Biochemist: The target is nucleoside triphosphate pyrophosphohydrolase from Enterobacterales, possibly just one domain of it.

Target sequence: MTQSTPLQRLLNIMKTLRDPQNGCPWDRKQTFATIAPYTLEETYEVLDAIERQDYADLRDELGDLLFQVVFYAQMGQEQGLFDFDEVCNAISDKLERRHPHIFGDADAAG

Starting binder sequence: SELTEAEVWREVDEMVVEYRREARRRGVSEEAFEKIVEVVRRFVRKKKGRVSLKIVRLMFEEMIALAQ

Backbone model:
């Protein structure tokens, strides 16, 4: 058994918040559609922190944006659509495909 | 340069007037535009006016386009 990483801690918090019996009523009733406006707003808060060069605020707003992604992944998992690992793997695969000069045929580099 | 909170709110109120016309021209309903205004005002209020007016303008432009 390994200790919980900060990311795993955040994932567990989200799971707990949506727990059918003991979760937060507001978090439990959200859907992809009802969360989408919050995601849009949080994107602008990140951009604003960057424009103002307020890096303490940027850290906090990045956390709020990350929480939106975690929220979607939890709802995806509940519906059997995808989970957080699949979201991460999808973007990782895409980035590797788009950067073959870095992640190309490593077997041939040997 | 930095604006006072009062000056930011004046600029935001002027943008609401400007973007209401733009929203109407692009076929965005009055109801949808009022929701956009509330999002922008909540953002400015949360930050107590410590916001970039460039980003506030971007918010209006992009949310109107999305609502179109």
């Amino acid at each position: 058994m390994t200790q919980s990483t900060p990311l795993q801690r955040l994932l567990n918090i989200m799971k707990t918040l949506r727990d059918p019996q003991n979760g937060c009523p507001w978090d439990r009733k959200q859907t992809f559609a009802t969360i989408a406006p919050y995601t849009l707003e949080e994107t602008y808060e990140v951009l604003d922190a960057i424009e103002r060069q307020d890096y303490a605020d940027l850290r906090d707003e990045l956390g709020d944006l990350l929480f939106q992604v975690v929220f979607y992944a939890q709802m995806g998992q509940e519906q059997g659509l995808f989970d957080f690992d699949e979201v991460c793997n999808a973007i990782s695969d895409k980035l590797e495909r788009r950067h073959p000069h870095i992640f190309g045929d490593a077997d041939a580099a040997g | 340069s930095e604006l006072t909170e009062a000056e930011v709110w004046r600029e935001v109120d002027e943008m609401v007037v400007e973007y209401r016309r733009e929203a109407r021209r692009r076929g965005v309903s009055e109801e949808a535009f009022e929701k956009i205004v509330e999002v922008v005002r909540r953002f400015v209020r949360k930050k107590k006016g410590r916001v970039s007016l460039k980003i506030v303008r971007l918010m209006f432009e992009e949310m109107i386009a999305l609502a179109q």

Structural biologist: All the structures and binding outcomes we discuss are computed predictions rather than measurements.

Biochemist: The first variant mutates the binder with R50->Q, M59->R and E62->N. How does it compare with the starting design?

Structural biologist: The combination is predicted to be neutral, so the start remains the incumbent, our best design so far. It removes a positive charge from a loop, while helix 3 gains one and loses a negative one. Neither design docks with any certainty, so I can't tell whether the mutations do little or cancel out.

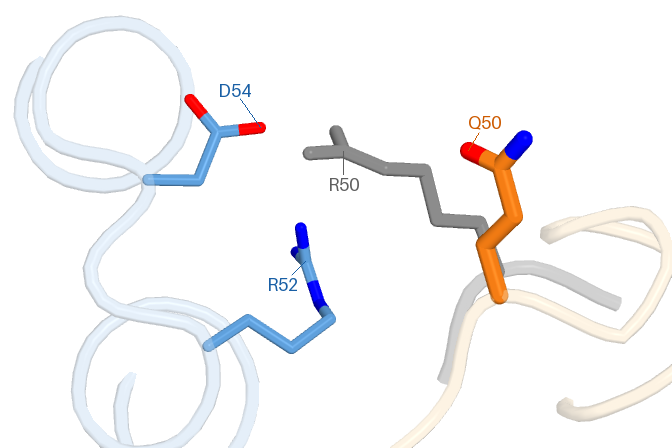
Binder mutation R50->Q near target R52 and D54, with the old side chain in gray, the new one in orange and target residues in blue. These views use one predicted model apiece and draw its polar contacts as dashes; the text follows the consensus of the predictions, so the two can differ.

Biochemist: What about V39->R, K47->R and L58->R?

Structural biologist: That variant scores below the incumbent. K47->R keeps its charge on helix 2, while the others replace hydrophobic side chains on helices 2 and 3 with long, charged ones. With no dependable binding geometry, I can't single out any of them.

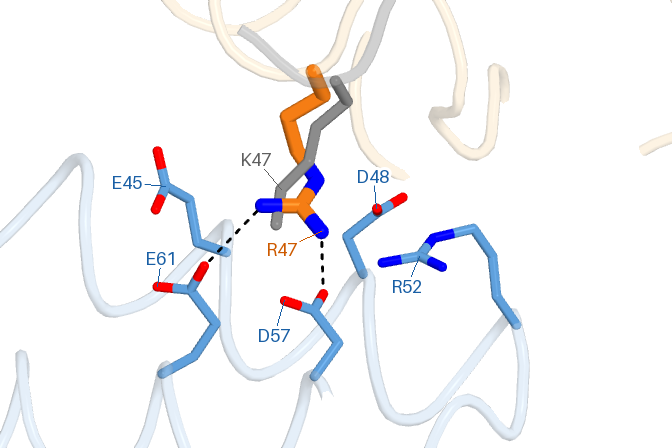
Binder mutation K47->R with target E45, D48, R52, D57 and E61.

Biochemist: And I55->R alone?

Structural biologist: It is predicted to be deleterious. A compact, branched hydrophobe on helix 3 becomes flexible and charged. The position may need nonpolar packing, but that is an inference from chemistry, since the binder's placement is uncertain before and after.

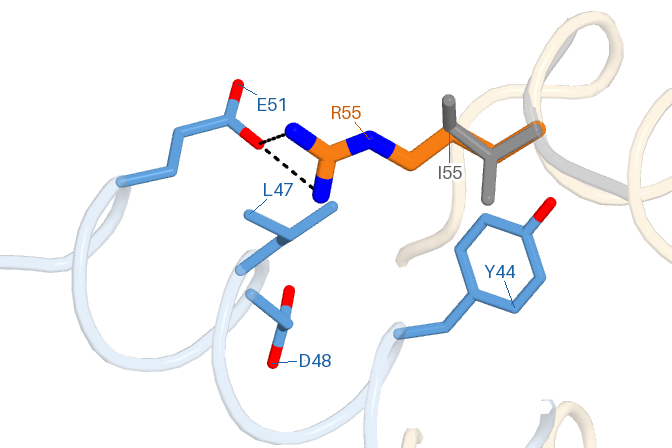
Binder mutation I55->R with target Y44, L47, D48 and E51, the old binder superimposed on the new pose.

Biochemist: How does the binder take R42->D, F43->R and S52->D?

Structural biologist: Together they are computed to be unfavorable. Helix 2 has one charge reversed and an aromatic ring replaced, and the loop gains an acid. The model offers no trustworthy contacts to separate those effects.

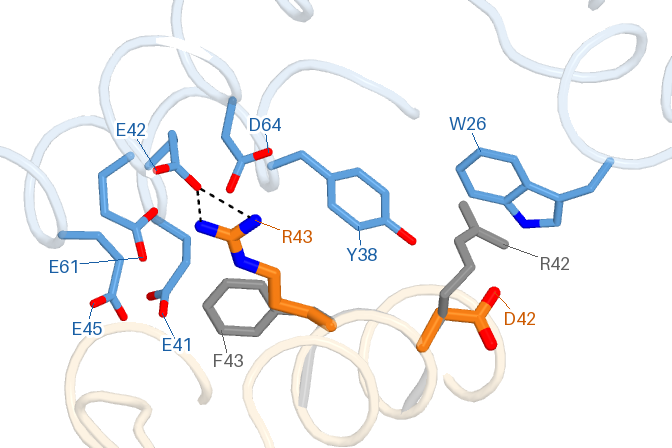
Binder mutations F43->R and R42->D with target W26, Y38, E41, E42, E45, E61 and D64, the old binder overlaid on the new pose.

Biochemist: Suppose we combine K47->Q, R50->F and M63->L.

Structural biologist: That binder is predicted to bind more weakly. It gives up positive charges on helix 2 and in the loop, and swaps hydrophobes on helix 3. Losing those charges could matter against an acid-rich target, though the docking is too doubtful to show it.

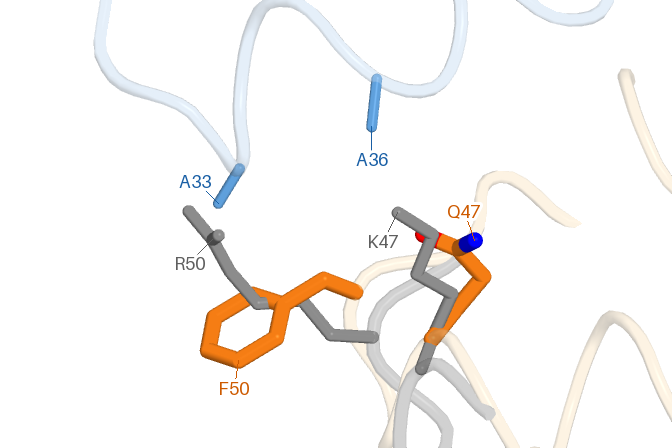
Binder mutations K47->Q and R50->F with target A33 and A36, the old binder superimposed on the new pose.

Biochemist: What does E62->N do by itself?

Structural biologist: It scores about level with the incumbent, which stays. Shortening this helix 3 side chain and replacing its acid with an amide makes no evident difference while the binder lacks a settled position on the target.

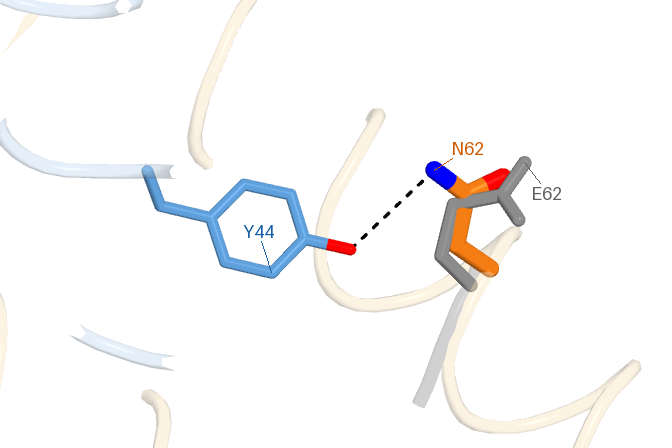
Binder mutation E62->N beside target Y44.

Biochemist: And I55->L?

Structural biologist: The prediction is that it destabilizes the complex. Leucine is as large and nonpolar as isoleucine but branches farther from the backbone. Since arginine also loses here, I suspect shape matters as well as hydrophobicity, although there is no reliable pose to confirm it.

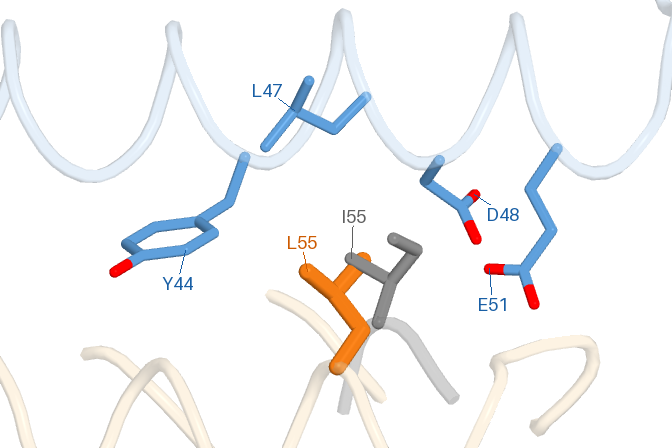
Binder mutation I55->L among target Y44, L47, D48 and E51.

Biochemist: What happens with E62->F?

Structural biologist: It scores below the incumbent. Asparagine is tolerated at this position and a bulky nonpolar ring is not, which suggests a preference for polar side chains. The docking remains unresolved, so I can't name a lost contact.

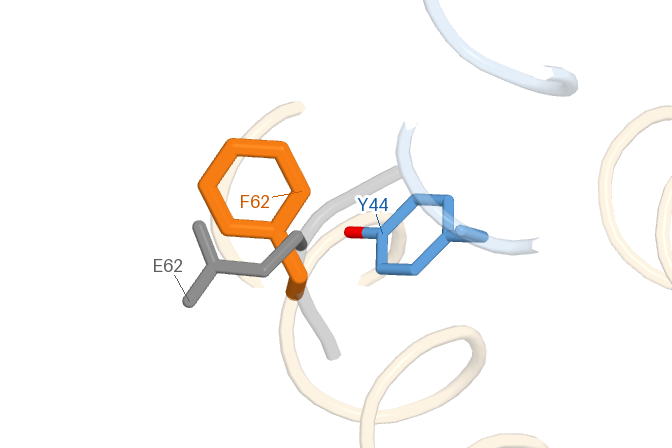
Binder mutation E62->F beside target Y44.

Biochemist: Take R42->N, F43->R and K46->P, all on helix 2.

Structural biologist: That set is predicted to be deleterious. Proline lacks the backbone NH that a helix uses for hydrogen bonding, so it could distort helix 2. But two native positive charges and the ring go too, and the uncertain structures can't apportion the effect.

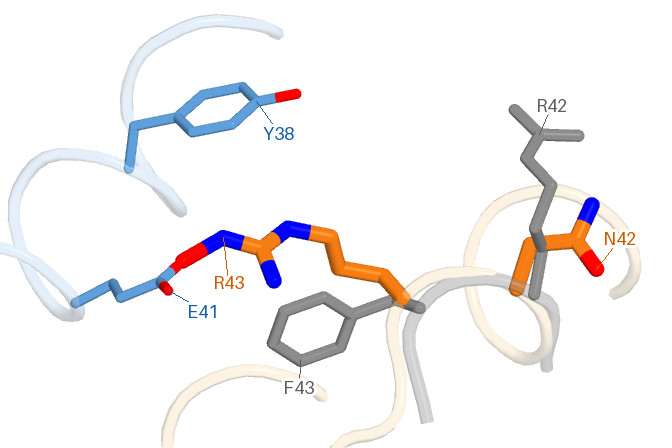
Binder mutations F43->R and R42->N with target Y38 and E41, the old binder overlaid on the new pose.

Biochemist: How about S52->R in the binder's loop?

Structural biologist: Weaker binding is predicted. Both variants that put a charge here, one negative and one positive, fall behind, so a small neutral residue may suit this spot. That is tentative, because the aspartate came with other mutations and neither variant docks convincingly.

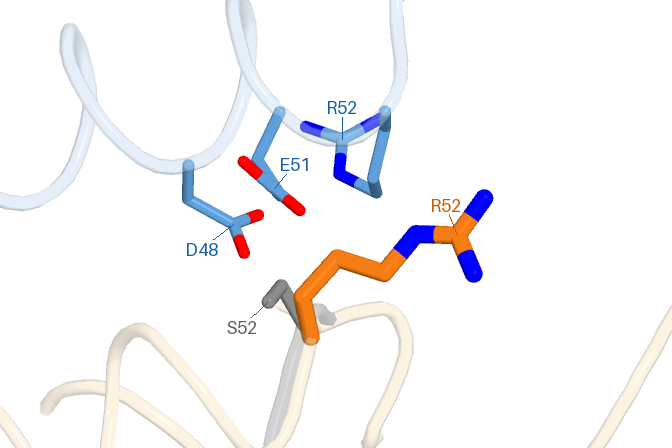
Binder mutation S52->R with target D48, E51 and R52.

Biochemist: And V39->S, R50->G and K54->Y together?

Structural biologist: They are computed to be unfavorable. Helix 2 loses a hydrophobe, the loop becomes more flexible, and both the loop and helix 3 lose a positive charge. Any of these could contribute, and no credible interface is available to decide among them.

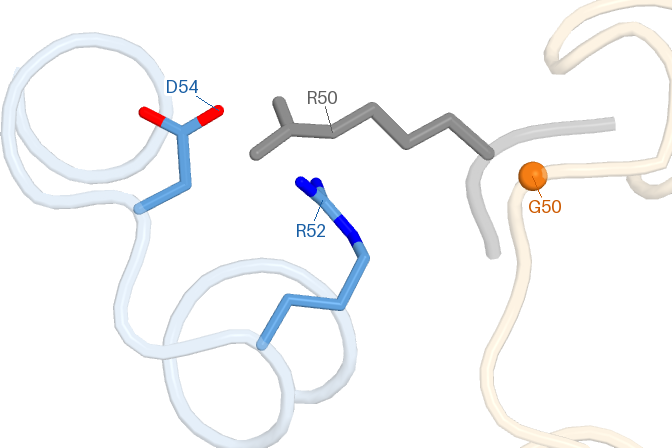
Binder mutation R50->G near target R52 and D54.

Biochemist: F43->R has only appeared in combinations. What does it do alone?

Structural biologist: It is predicted to destabilize the complex, so it may account for part of the loss in those combinations. The placement is still ambiguous, but I infer that a charged chain is a poor substitute for this nonpolar ring.

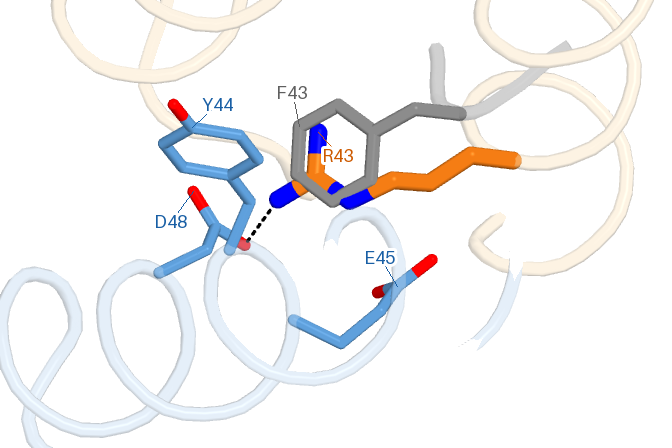
Binder mutation F43->R with target Y44, E45 and D48.

Biochemist: What about V51->R in the loop?

Structural biologist: This variant scores above the starting design and becomes the incumbent. With valine there is no well-defined pose, whereas now binder R51 forms salt bridges with target E45 and D48. Arginine's long reach and broad, positive guanidinium group suit two acids about a helical turn apart, and that pairing plausibly anchors the binder. It also lies near target R52, a like charge, but any repulsion is apparently outweighed.

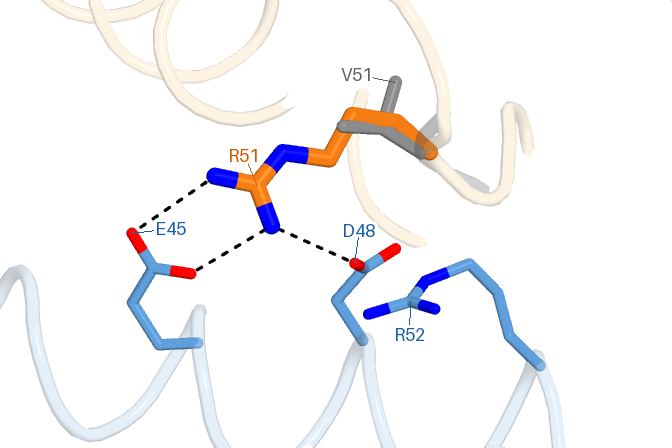
Binder mutation V51->R with target E45, D48 and R52.

Biochemist: With R51 in place, what does E62->D do?

Structural biologist: It is predicted to be beneficial, and we carry it forward. The glutamate only grazes target Y44, while the aspartate packs against that tyrosine and hydrogen bonds to it. Being one methylene shorter seems to place the carboxylate better. Asparagine is similarly short and was neutral, but that was without R51, so we can't tell whether the charge or the background makes the difference.

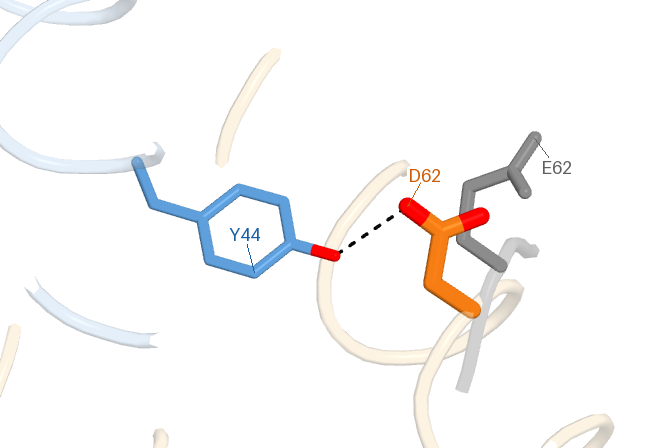
Binder mutation E62->D beside target Y44.

Biochemist: Now add V39->Y, L58->F and M63->Q.

Structural biologist: The result is predicted to bind more tightly and takes over as the incumbent. All three new residues meet target Y44. On helix 2, V39 has no consistent target contact, whereas Y39 rests against the tyrosine. On helix 3, F58 keeps the packing that leucine provides, now with an aromatic ring, and Q63 replaces methionine's packing with a hydrogen bond.

Biochemist: Is anything given up?

Structural biologist: Binder R42 loses its salt bridge with target E41, and binder I55 no longer packs against Y44. Surrounding the tyrosine with rings and polar partners presumably more than compensates, but the mutations arrive together, so none can take the credit alone.

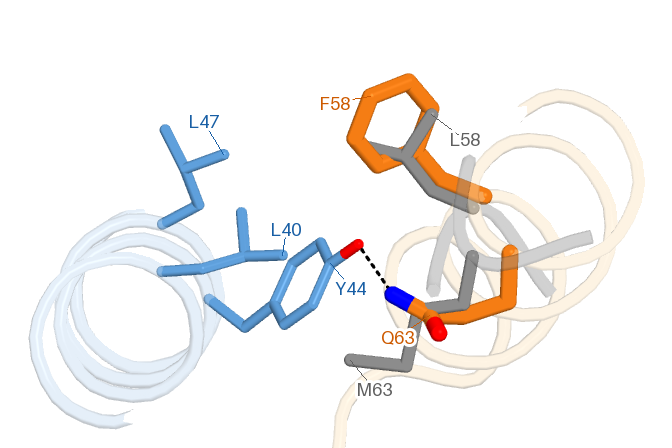
Binder mutations M63->Q and L58->F with target L40, Y44 and L47.

Biochemist: And F43->Y on that design?

Structural biologist: It scores far below the incumbent, so phenylalanine stays. Binder F43 lies against target Y44, E45 and D48. The tyrosine still packs on Y44 and E45 and gains a hydrogen bond to the backbone of Y44, but it loses the D48 contact. Perhaps accommodating the hydroxyl shifts the ring or costs too much desolvation. That would fit arginine's loss here, though the contacts alone don't explain so large a drop.

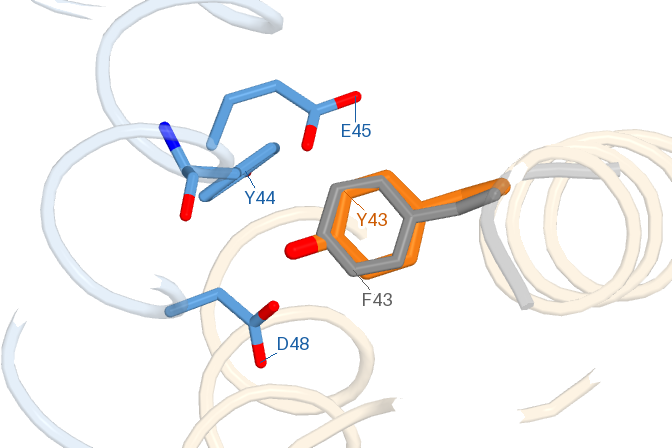
Binder mutation F43->Y with target Y44, E45 and D48.

Biochemist: Which design is best overall?

Structural biologist: The one carrying V39->Y, V51->R, L58->F, E62->D and M63->Q. It scores far above the start, and its interface is predicted with confidence.

Final binder sequence: SELTEAEVWREVDEMVVEYRREARRRGVSEEAFEKIVEYVRRFVRKKKGRRSLKIVRFMFEDQIALAQ

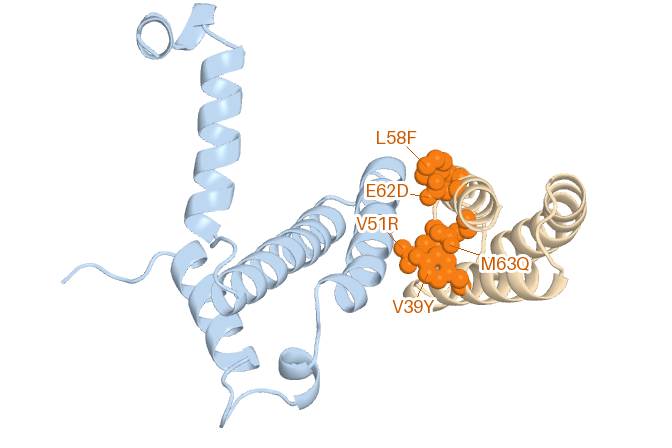
The whole final complex, with the target in pale blue, the binder in pale orange and side chains that differ from the start as orange spheres.

Biochemist: So what does this target want from a binder?

Structural biologist: The predictions favor enclosing target Y44 and complementing the acids nearby. Binder Y39, F43, F58 and M59 supply aromatic or hydrophobic packing around that tyrosine, while D62 and Q63 hydrogen bond to it. Binder I55 adds a branched hydrophobe against target L47, D48 and E51.

The acids call for long, positive side chains. Binder R51 pairs with target E45 and D48, K46 with target E45, and K47 with target E45, D57 and E61. Binder R50 reaches target D54, and binder K54 reaches target E51. Of these, only R51 has its benefit isolated by a single mutation. Binder K47, R50 and R51 also sit close to target R52, so that positive neighbor has to be accommodated.

Biochemist: And what should a designer avoid?

Structural biologist: The predictions argue against adding positive charge indiscriminately, since arginine is unfavorable at binder positions 43, 52 and 55. They favor keeping the small S52, which packs on target E51 and makes a backbone hydrogen bond with target D48. They also disfavor leucine at binder position 55 and a bulky ring at 62, although all these comparisons come from uncertain poses. The strongest warning is at binder position 43, where the predictions favor plain phenylalanine and a single added hydroxyl is very costly, even though it makes a new hydrogen bond.